The target was a PilZ domain-containing protein, possibly a single domain of it.

Target sequence: MELQERRKEARYLCFGQVKLNRIPGIVRSGRIIDLSRGGCLIEIRLPVYVSQGAAVELVVQMKGIALRMLGNVAFVDRSRPGLIGISFVRLSERGQMQLSELVAELGLVPARNRNRLPLRRRRIW

Starting minibinder sequence: SKLPLILRKGDNGNYYLFYLSDDGSFHRIKSSYKSSEEAYEKVVSQLESKGFTVKKTENEHSIIYDIENPDLKVVGFKDGEPIIEE

Structure prediction before any mutation:
């Protein structure tokens, strides 16, 4: 119920680097595609096997801000296995504040319109 | 002081504990555990025996142990053992 309402939060296209770590796996680098208060879509340059529901650590870096979090794999795109949806599980209190400020800032920039996911992918997460 | 310990099941089926340090960084305790019961017995119950109160919250992704004591603070872990300051 509460997670369903959070998945309706606005998603914003953005630019940044990510580091994804499967617990206890090997770190992989990639880029962020969009960000919301509750999750993000990322693309990993060298695809790694992850399953839906897998526990991960994620670091999102955008212009001087490093967001560190524990998360879950919300989905893996079947046609593009490096394209991964992450739902956020836990950030520090400081990290939560930084995330909220970043999302608010992204929402103010006209060139960063909301990213509308295809209807089928929205139903996944 | 308050400290959240977050227990997560890893891809290999073992369990891992994370703690949040004062600087806002997540740190994985180096030990791994075969079950949530083992993690509780080796770490959480030890803290209870030293006078910390523990509040357990569980969701589909993790178990969270909120560790609290007004006079004591867990500042880290070494080889799976808590480092405690007054």
């Amino acid at each position: 119920m509460e997670l369903q309402e959070r998945r309706k939060e606005a998603r914003y296209l953005c630019f940044g680097q990510v580091k994804l770590n499967r617990i206890p796996g090997i770190v992989r680098s990639g880029r962020i595609i969009d960000l919301s208060r509750g999750g993000c879509l990322i693309e990993i340059r060298l695809p790694v096997y992850v399953s839906q529901g897998a526990a991960v650590e994620l670091v999102v870096q955008m212009k001087g801000i490093a967001l560190r979090m524990l998360g879950n794999v919300a989905f893996v795109d079947r046609s593009r296995p490096g394209l991964i949806g992450i739902s956020f599980v836990r950030l520090s209190e400081r990290g939560q504040m930084q995330l909220s400020e970043l999302v608010a800032e992204l929402g103010l920039v006209p060139a960063r319109n909301r990213n509308r996911l295809p209807l089928r992918r929205r139903r996944i997460w | 002081s308050k400290l959240p310990l977050i227990l997560r099941k890893g891809d290999n089926g073992n369990y891992y504990l994370f703690y949040l340090s004062d600087d806002g960084s997540f740190h994985r305790i180096k030990s791994s555990y075969k079950s949530s019961e083992e993690a509780y017995e080796k770490v959480v119950s030890q803290l209870e025996s030293k006078g910390f109160t523990v509040k357990k919250t569980e969701n589909e992704h993790s178990i969270i142990y909120d560790i609290e004591n007004p006079d004591l603070k867990v500042v880290g872990f070494k080889d799976g053992e808590p480092i405690i300051e007054e």

All structures and binding effects described here were computed, and none was measured.

The first candidate changed binder Pro4 to Phe and Phe18 to Leu. Both lay on strands, Pro4 resting against target Arg90 and Phe18 against target Ile23, Glu57 and Leu70. The pair was predicted to weaken binding greatly, and no reliable complex emerged. Leucine may have covered the nonpolar patch less well than a flat ring, although the added bulk at position 4 could also have been responsible.

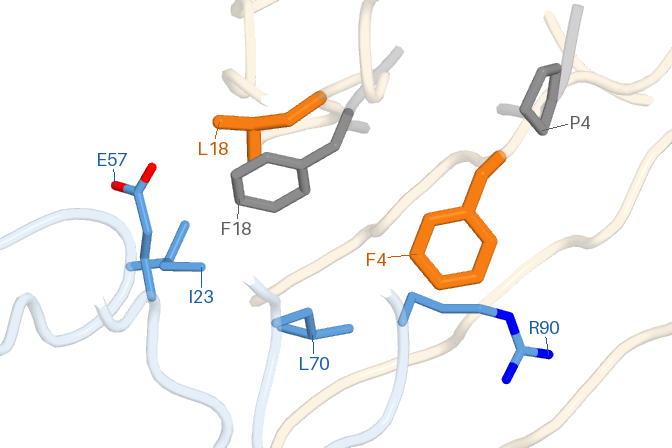
Binder Pro4 to Phe and Phe18 to Leu, with old side chains in gray, new ones in orange, and target Ile23, Glu57, Leu70 and Arg90 in blue. These views use one predicted model apiece and draw its polar contacts as dashes; some don't hold up in repeat predictions, and the text doesn't count them.

Next came binder Leu20 to Glu and Arg28 to His, at strand positions that touched target Ser92 and Pro24, respectively. Predicted binding was essentially unchanged, and the parent sequence stayed. Glu20 still met Ser92 and added a salt bridge to target Arg90, while His28 had no lasting contact. A gain at one site may have offset a loss at the other, or both may have mattered little.

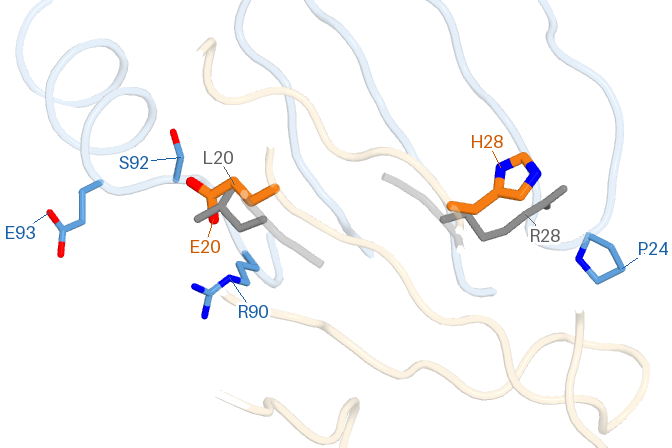
Binder Leu20 to Glu and Arg28 to His, shown with target Pro24, Arg90 and Ser92.

Binder Gly10 to Val was combined with Phe18 to Asn. The glycine only grazed target Ile23, whereas the ring lay across Ile23, Glu57 and Leu70. Binding was predicted to weaken, and the binder could not be placed with confidence. A small polar amide was probably a poor partner for Ile23 and Leu70, though valine might also have strained the backbone at position 10.

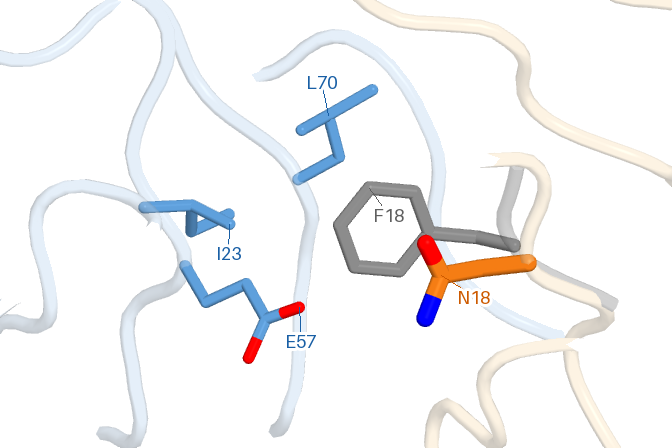
Binder Phe18 to Asn beside target Ile23, Glu57 and Leu70.

On the binder's third strand, one candidate changed Gly24 to Tyr and Phe26 to Tyr. Gly24 had no consistent partner, while Phe26 sat against target Met69, Leu70, Arg90 and Leu91. The prediction was for much weaker binding, with no dependable pose. Either a crowded ring at position 24 or a hydroxyl pressed into the largely nonpolar surroundings of position 26 could have accounted for it.

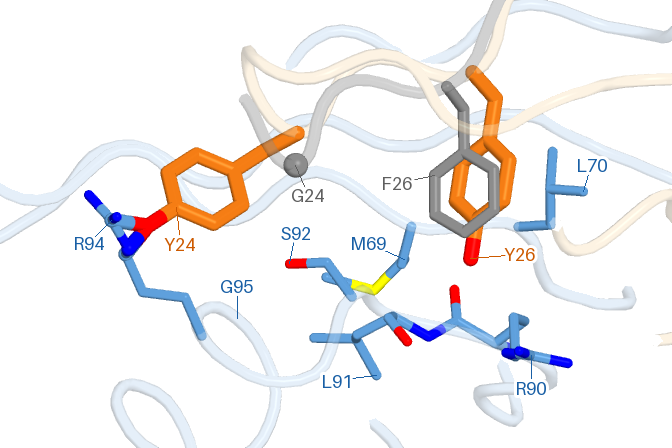
Binder Gly24 to Tyr and Phe26 to Tyr, with target Met69, Leu70, Arg90, Leu91 and Arg94.

Binder Gly24 to Phe was then tried alone, at the same position without steady target contact. It was predicted to weaken binding and gave no trustworthy complex. This single replacement suggested that an aromatic ring did not fit there, perhaps for lack of room near target Ser92 and Arg94.

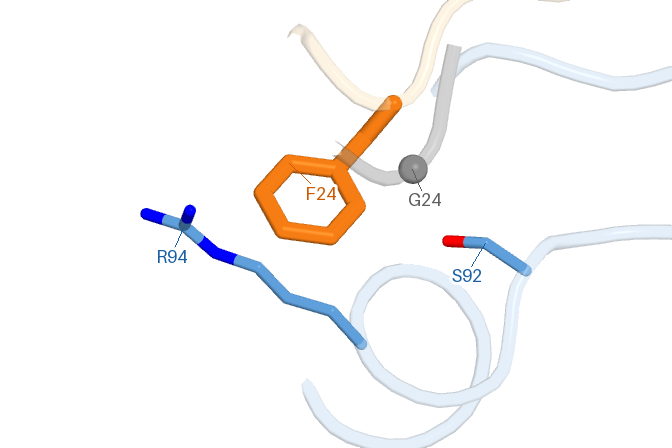
Binder Gly24 to Phe near target Ser92 and Arg94.

Another single replacement, binder Phe26 to Leu, addressed the ring lying on target Met69, Leu70, Arg90 and Leu91. Weaker binding was predicted, and the pose was uncertain. Because leucine is also hydrophobic, the site seemed to need the size and flat shape of phenylalanine as well as its nonpolar character.

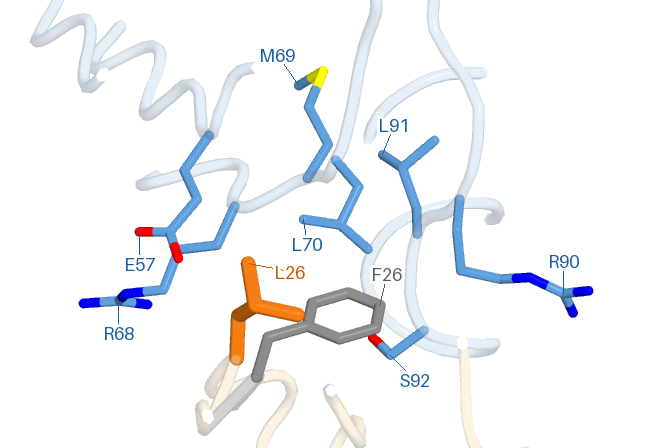
Binder Phe26 to Leu among target Met69, Leu70, Arg90 and Leu91.

The next candidate paired binder Phe18 to Tyr with Gly24 to Val. Phe18 had covered target Ile23, Glu57 and Leu70, and Gly24 had lacked a partner. Together they were predicted to strengthen binding, and this became the parent sequence. Tyr18 kept the ring's contacts and hydrogen-bonded to Glu57, Val24 brushed target Arg68, Ser92 and Arg94, and binder Arg8 now reached Leu70. Tyrosine plausibly suited a nonpolar patch with a carboxylate at its edge, but its share could not be separated from valine's.

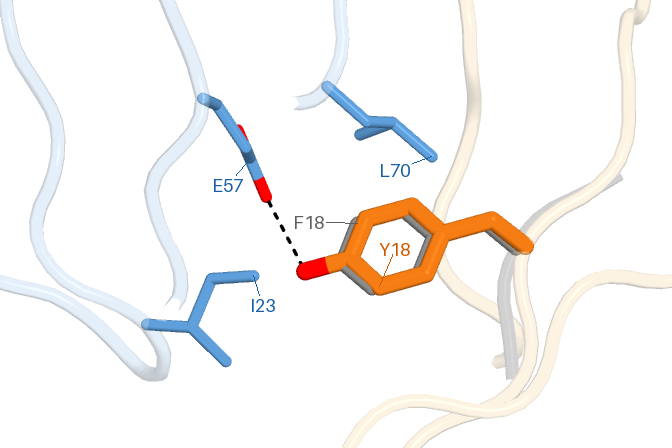
Binder Phe18 to Tyr with target Ile23, Glu57 and Leu70.

Binder Asp11 to Glu was tested with Tyr18 to Phe. From its loop, Asp11 packed and formed a salt bridge with target Arg22, and shared a backbone hydrogen bond with Ile23; Tyr18 touched Ile23 and Leu70 and bonded to Glu57. This candidate was predicted to weaken binding. Glu11 retained the bridge and backbone bond but packed on target Ala54 instead of Arg22. Phe18 lost Glu57, and binder Arg28 left target Pro24. The result was consistent with a useful tyrosine hydroxyl, though the longer acid may have contributed.

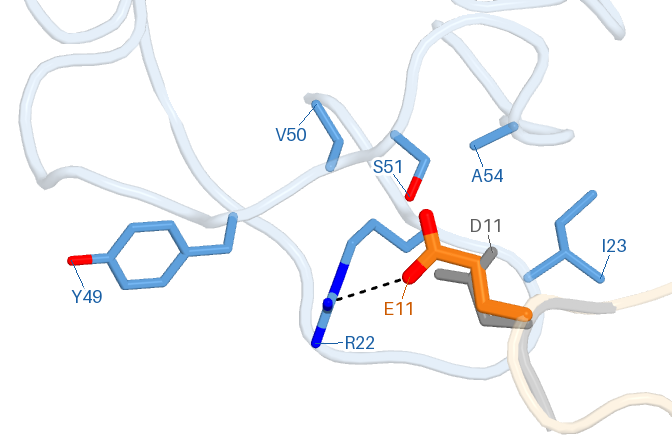
Binder Asp11 to Glu beside target Arg22, Ile23 and Ala54.

Binder Tyr18 to Leu, made alone, altered the side chain that spanned target Ile23, Glu57 and Leu70. A large loss of binding was predicted, and no convincing pose remained. Leucine offered neither a broad ring for the nonpolar residues nor a hydroxyl for Glu57, which probably explained the loss.

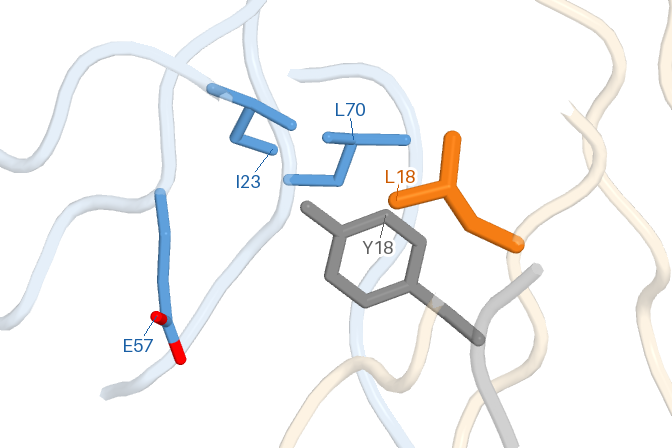
Binder Tyr18 to Leu facing target Ile23, Glu57 and Leu70.

In the following candidate, binder Tyr16 to Val accompanied His61 to Met. Tyr16, on the second strand, leaned on target Ile23 and Pro24. His61, in a loop, hydrogen-bonded to target Asn72 and packed against it and Val89. The replacements were predicted to weaken binding sharply, leaving the complex poorly defined. Valine probably could not reach as far as the ring, and methionine was ill suited to the hydrogen bond; either might have been decisive.

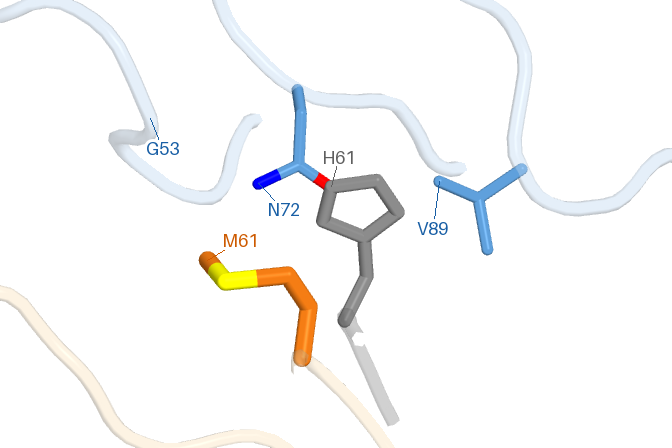
Binder His61 to Met, with the variant laid onto the parent's pose near target Gly53, Asn72 and Val89.

Binder His61 to Met was also combined with Val24 to Tyr. The histidine contacted target Asn72 and Val89, and the valine lightly touched Arg68, Ser92 and Arg94. Predicted binding fell steeply, with no reliable placement. This agreed with the earlier difficulty of fitting a ring at position 24, so the effect of methionine itself remained unresolved.

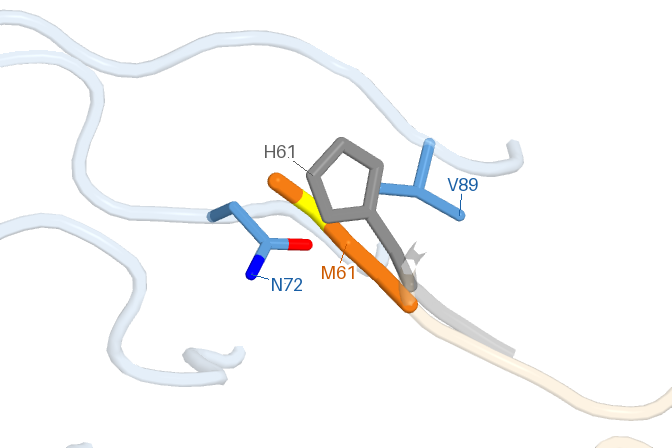
Binder His61 to Met, with the variant superimposed on the parent's pose beside target Asn72 and Val89.

One candidate carried binder Pro4 to Arg and Asp11 to Glu. Pro4 just reached target Arg90, and Asp11 engaged target Arg22 and the backbone of Ile23. Binding was predicted to be far weaker, and no credible complex formed. Repulsion between Arg4 and Arg90, or loss of proline's backbone constraint, may have added to any cost of the longer acid.

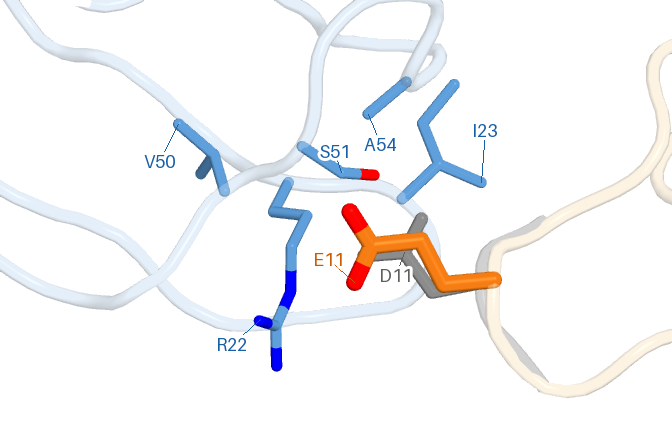
Binder Asp11 to Glu, with the variant laid onto the parent's pose near target Arg22, Ile23 and Ala54.

Binder Asp11 to Glu was next joined by Arg28 to Lys, affecting the salt bridge to target Arg22 and the packing on target Pro24. These charge-preserving replacements were predicted to weaken binding. Glu11 touched Arg22 and Ala54 and kept the backbone bond to Ile23, but formed no salt bridge. Lys28 only skimmed target Glu57, and binder His61 lost target Val89. Side-chain length and shape apparently mattered beyond charge, at one position or both.

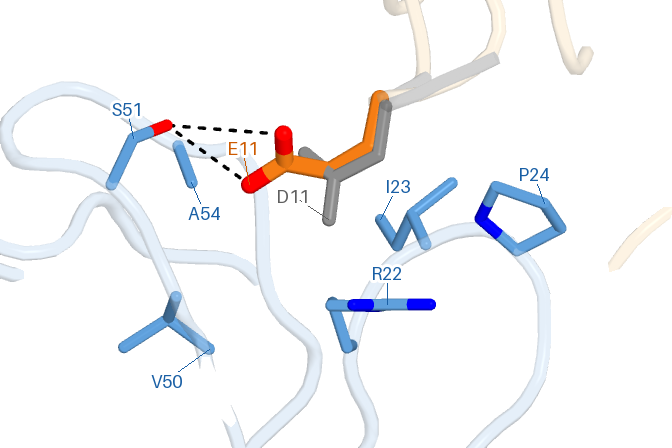
Binder Asp11 to Glu with target Arg22, Ile23, Pro24 and Ala54.

Binder Ile6 to Val shortened a first-strand side chain that rested on target Leu70. It was predicted to strengthen binding and was carried into the parent sequence. Val6 still touched Leu70, but neighboring contacts rearranged. Binder Arg8 traded Leu70 for target Ile23, Leu20 gained target Arg90, and the backbone of Ser21 bonded to target Ser92, while Phe26 lost Arg90 and Leu91. The smaller side chain may have let the sheet settle differently; its own contact did not explain the gain.

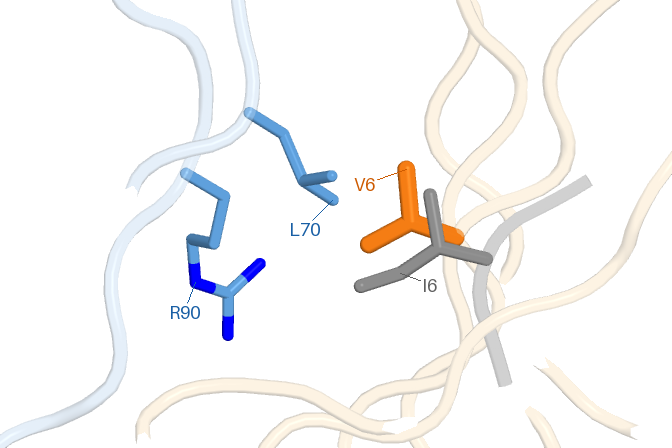
Binder Ile6 to Val near target Leu70 and Arg90.

On the fifth strand, binder Asp66 to Met replaced an acid that formed a salt bridge with target Arg90. The predicted weakening was large, and the pose became unreliable. Neutral methionine could not pair with the arginine, suggesting that this bridge was an important anchor.

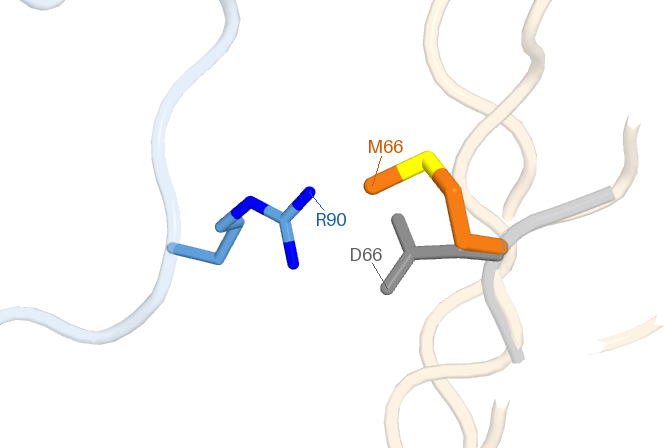
Binder Asp66 to Met, with the variant superimposed on the parent's pose beside target Arg90.

Binder Asp22 to Glu was tried with Arg28 to Met. Asp22, in a loop, hydrogen-bonded to the backbone of target Glu93 and Arg94 and packed on Arg94, despite Glu93's nearby negative charge. Arg28 by now packed on target Pro24, bonded to its backbone and formed a salt bridge with Glu57. Much weaker binding was predicted, without a dependable complex. The longer acid may have missed the backbone groups, and methionine could not reproduce arginine's polar contacts.

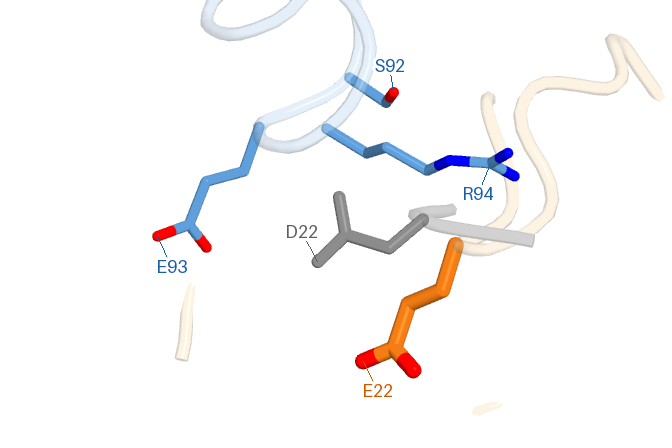
Binder Asp22 to Glu beside target Ser92, Glu93 and Arg94.

Another candidate changed binder Phe26 to Trp and Arg28 to Tyr. Phe26 lay against target Glu57, Arg68, Met69 and Leu70, its backbone bonded to Arg68, and Arg28 held Pro24 and Glu57. The pair was predicted to weaken binding severely. Trp26 touched Met69, Leu70, Arg90 and Leu91 without the backbone bond, and Tyr28 found no steady partner. Binder Leu20, Ser21 and Asp22 also lost contacts with target Arg90, Ser92 and Glu93, respectively. The larger rings may have unsettled this edge of the sheet.

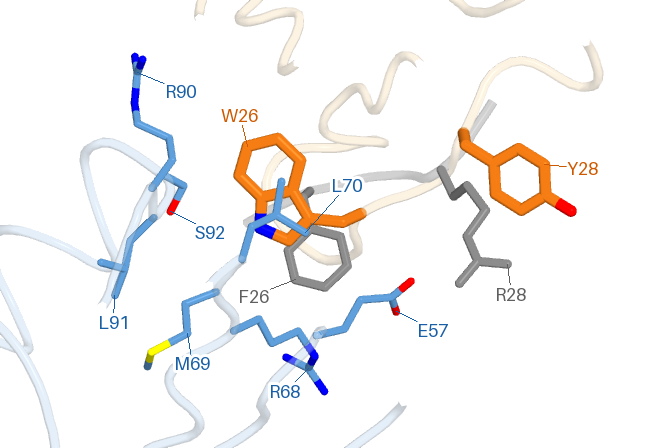
Binder Phe26 to Trp and Arg28 to Tyr, with target Glu57, Arg68, Met69, Leu70 and Arg90.

Binder Arg8 to Leu came with Asp23 to Met. On the first strand, Arg8 packed on target Ile23 and Ala55 and hydrogen-bonded to Asn72 and the backbone of Gly71; the loop residue Asp23 grazed target Arg94. Stronger binding was predicted, and both replacements entered the parent sequence. Leu8 nestled against Ile23, Ala55 and Leu70, Met23 had no stable contact, and binder Ser21 lost its bond to target Ser92. Nonpolar packing may have outweighed the lost hydrogen bonds, although removing an acid near target Glu93 could also have helped.

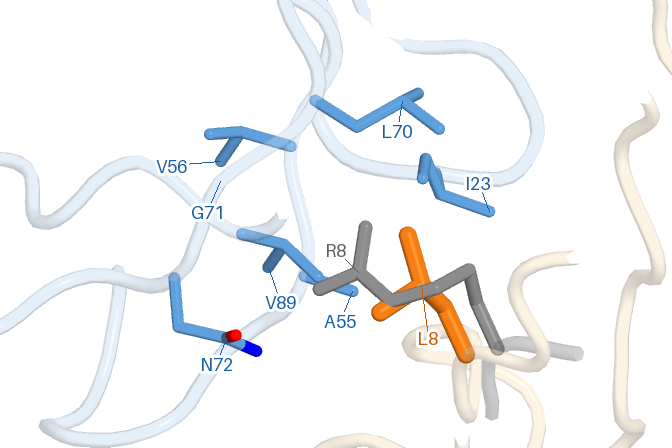
Binder Arg8 to Leu among target Ile23, Ala55, Leu70, Gly71 and Asn72.

Binder Leu8 to Asp and Tyr18 to Val altered side chains that shared target Ile23 and Leu70, with Leu8 also on Ala55 and Tyr18 bonded to Glu57. They were predicted to weaken binding greatly, and the pose shifted. Asp8 formed a salt bridge with target Arg22 and packed and hydrogen-bonded at Ala55, while Val18 scarcely reached Ile23 and Ala55. Binder Pro4, Lys9 and Phe26 gained contacts, but Asp11 lost its packing on Arg22 and its bond to Ile23, and Asn12 left target Pro24. The new contacts apparently could not compensate for the lost nonpolar cover.

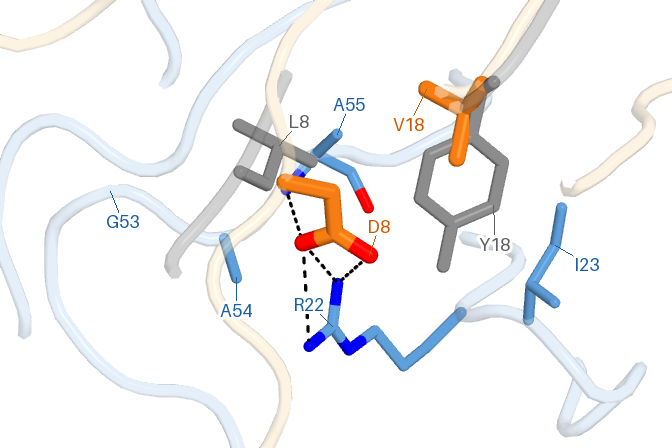
Binder Leu8 to Asp and Tyr18 to Val, with the old binder laid onto the new pose near target Arg22, Ile23 and Ala55.

The best design overall carried Ile6 to Val, Arg8 to Leu, Phe18 to Tyr, Asp23 to Met and Gly24 to Val. It was predicted to bind far more strongly than the starting design, with a confidently modelled interface.

Final sequence: SKLPLVLLKGDNGNYYLYYLSDMVSFHRIKSSYKSSEEAYEKVVSQLESKGFTVKKTENEHSIIYDIENPDLKVVGFKDGEPIIEE

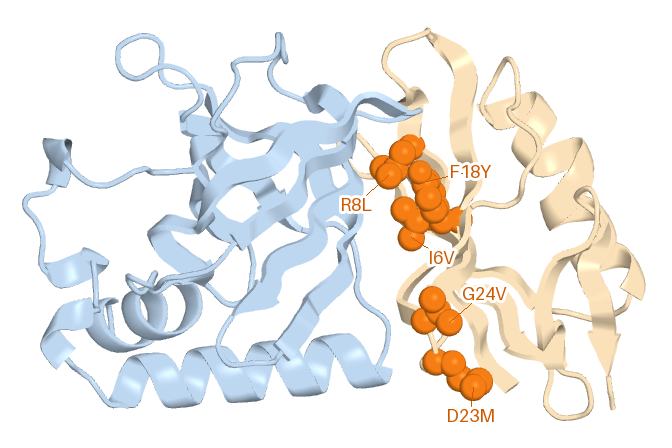
The final complex, with the target in pale blue, the binder in pale orange and side chains differing from the start as orange spheres.

The predictions favored a binder sheet that covered target Ile23, Ala55 and Leu70 with closely fitted nonpolar side chains: valine at position 6, leucine at 8 and aromatic rings at 18 and 26. Tyrosine suited position 18, where it could also bond to target Glu57, and phenylalanine fared best at 26, against target Arg68, Met69 and Leu70. Binder Tyr16 extended the cover to target Pro24, and Val24 fitted where rings apparently did not, its backbone bonding to Arg68.

Around this center, the predictions favored keeping binder Asp66 paired with target Arg90. They also supported Asp11 at target Arg22, Asp22 at the backbone of target Glu93 and Arg94, Arg28 at target Pro24 and Glu57, and His61 at target Asn72, although these were only ever replaced alongside other residues. The clearest things to avoid, by prediction, were leucine in place of the ring at 18 or 26, an aromatic side chain at 24, and loss of the acid at 66. Candidates that lengthened Asp11 or Asp22 to glutamate also fared worse, and a new salt bridge did not by itself ensure stronger predicted binding.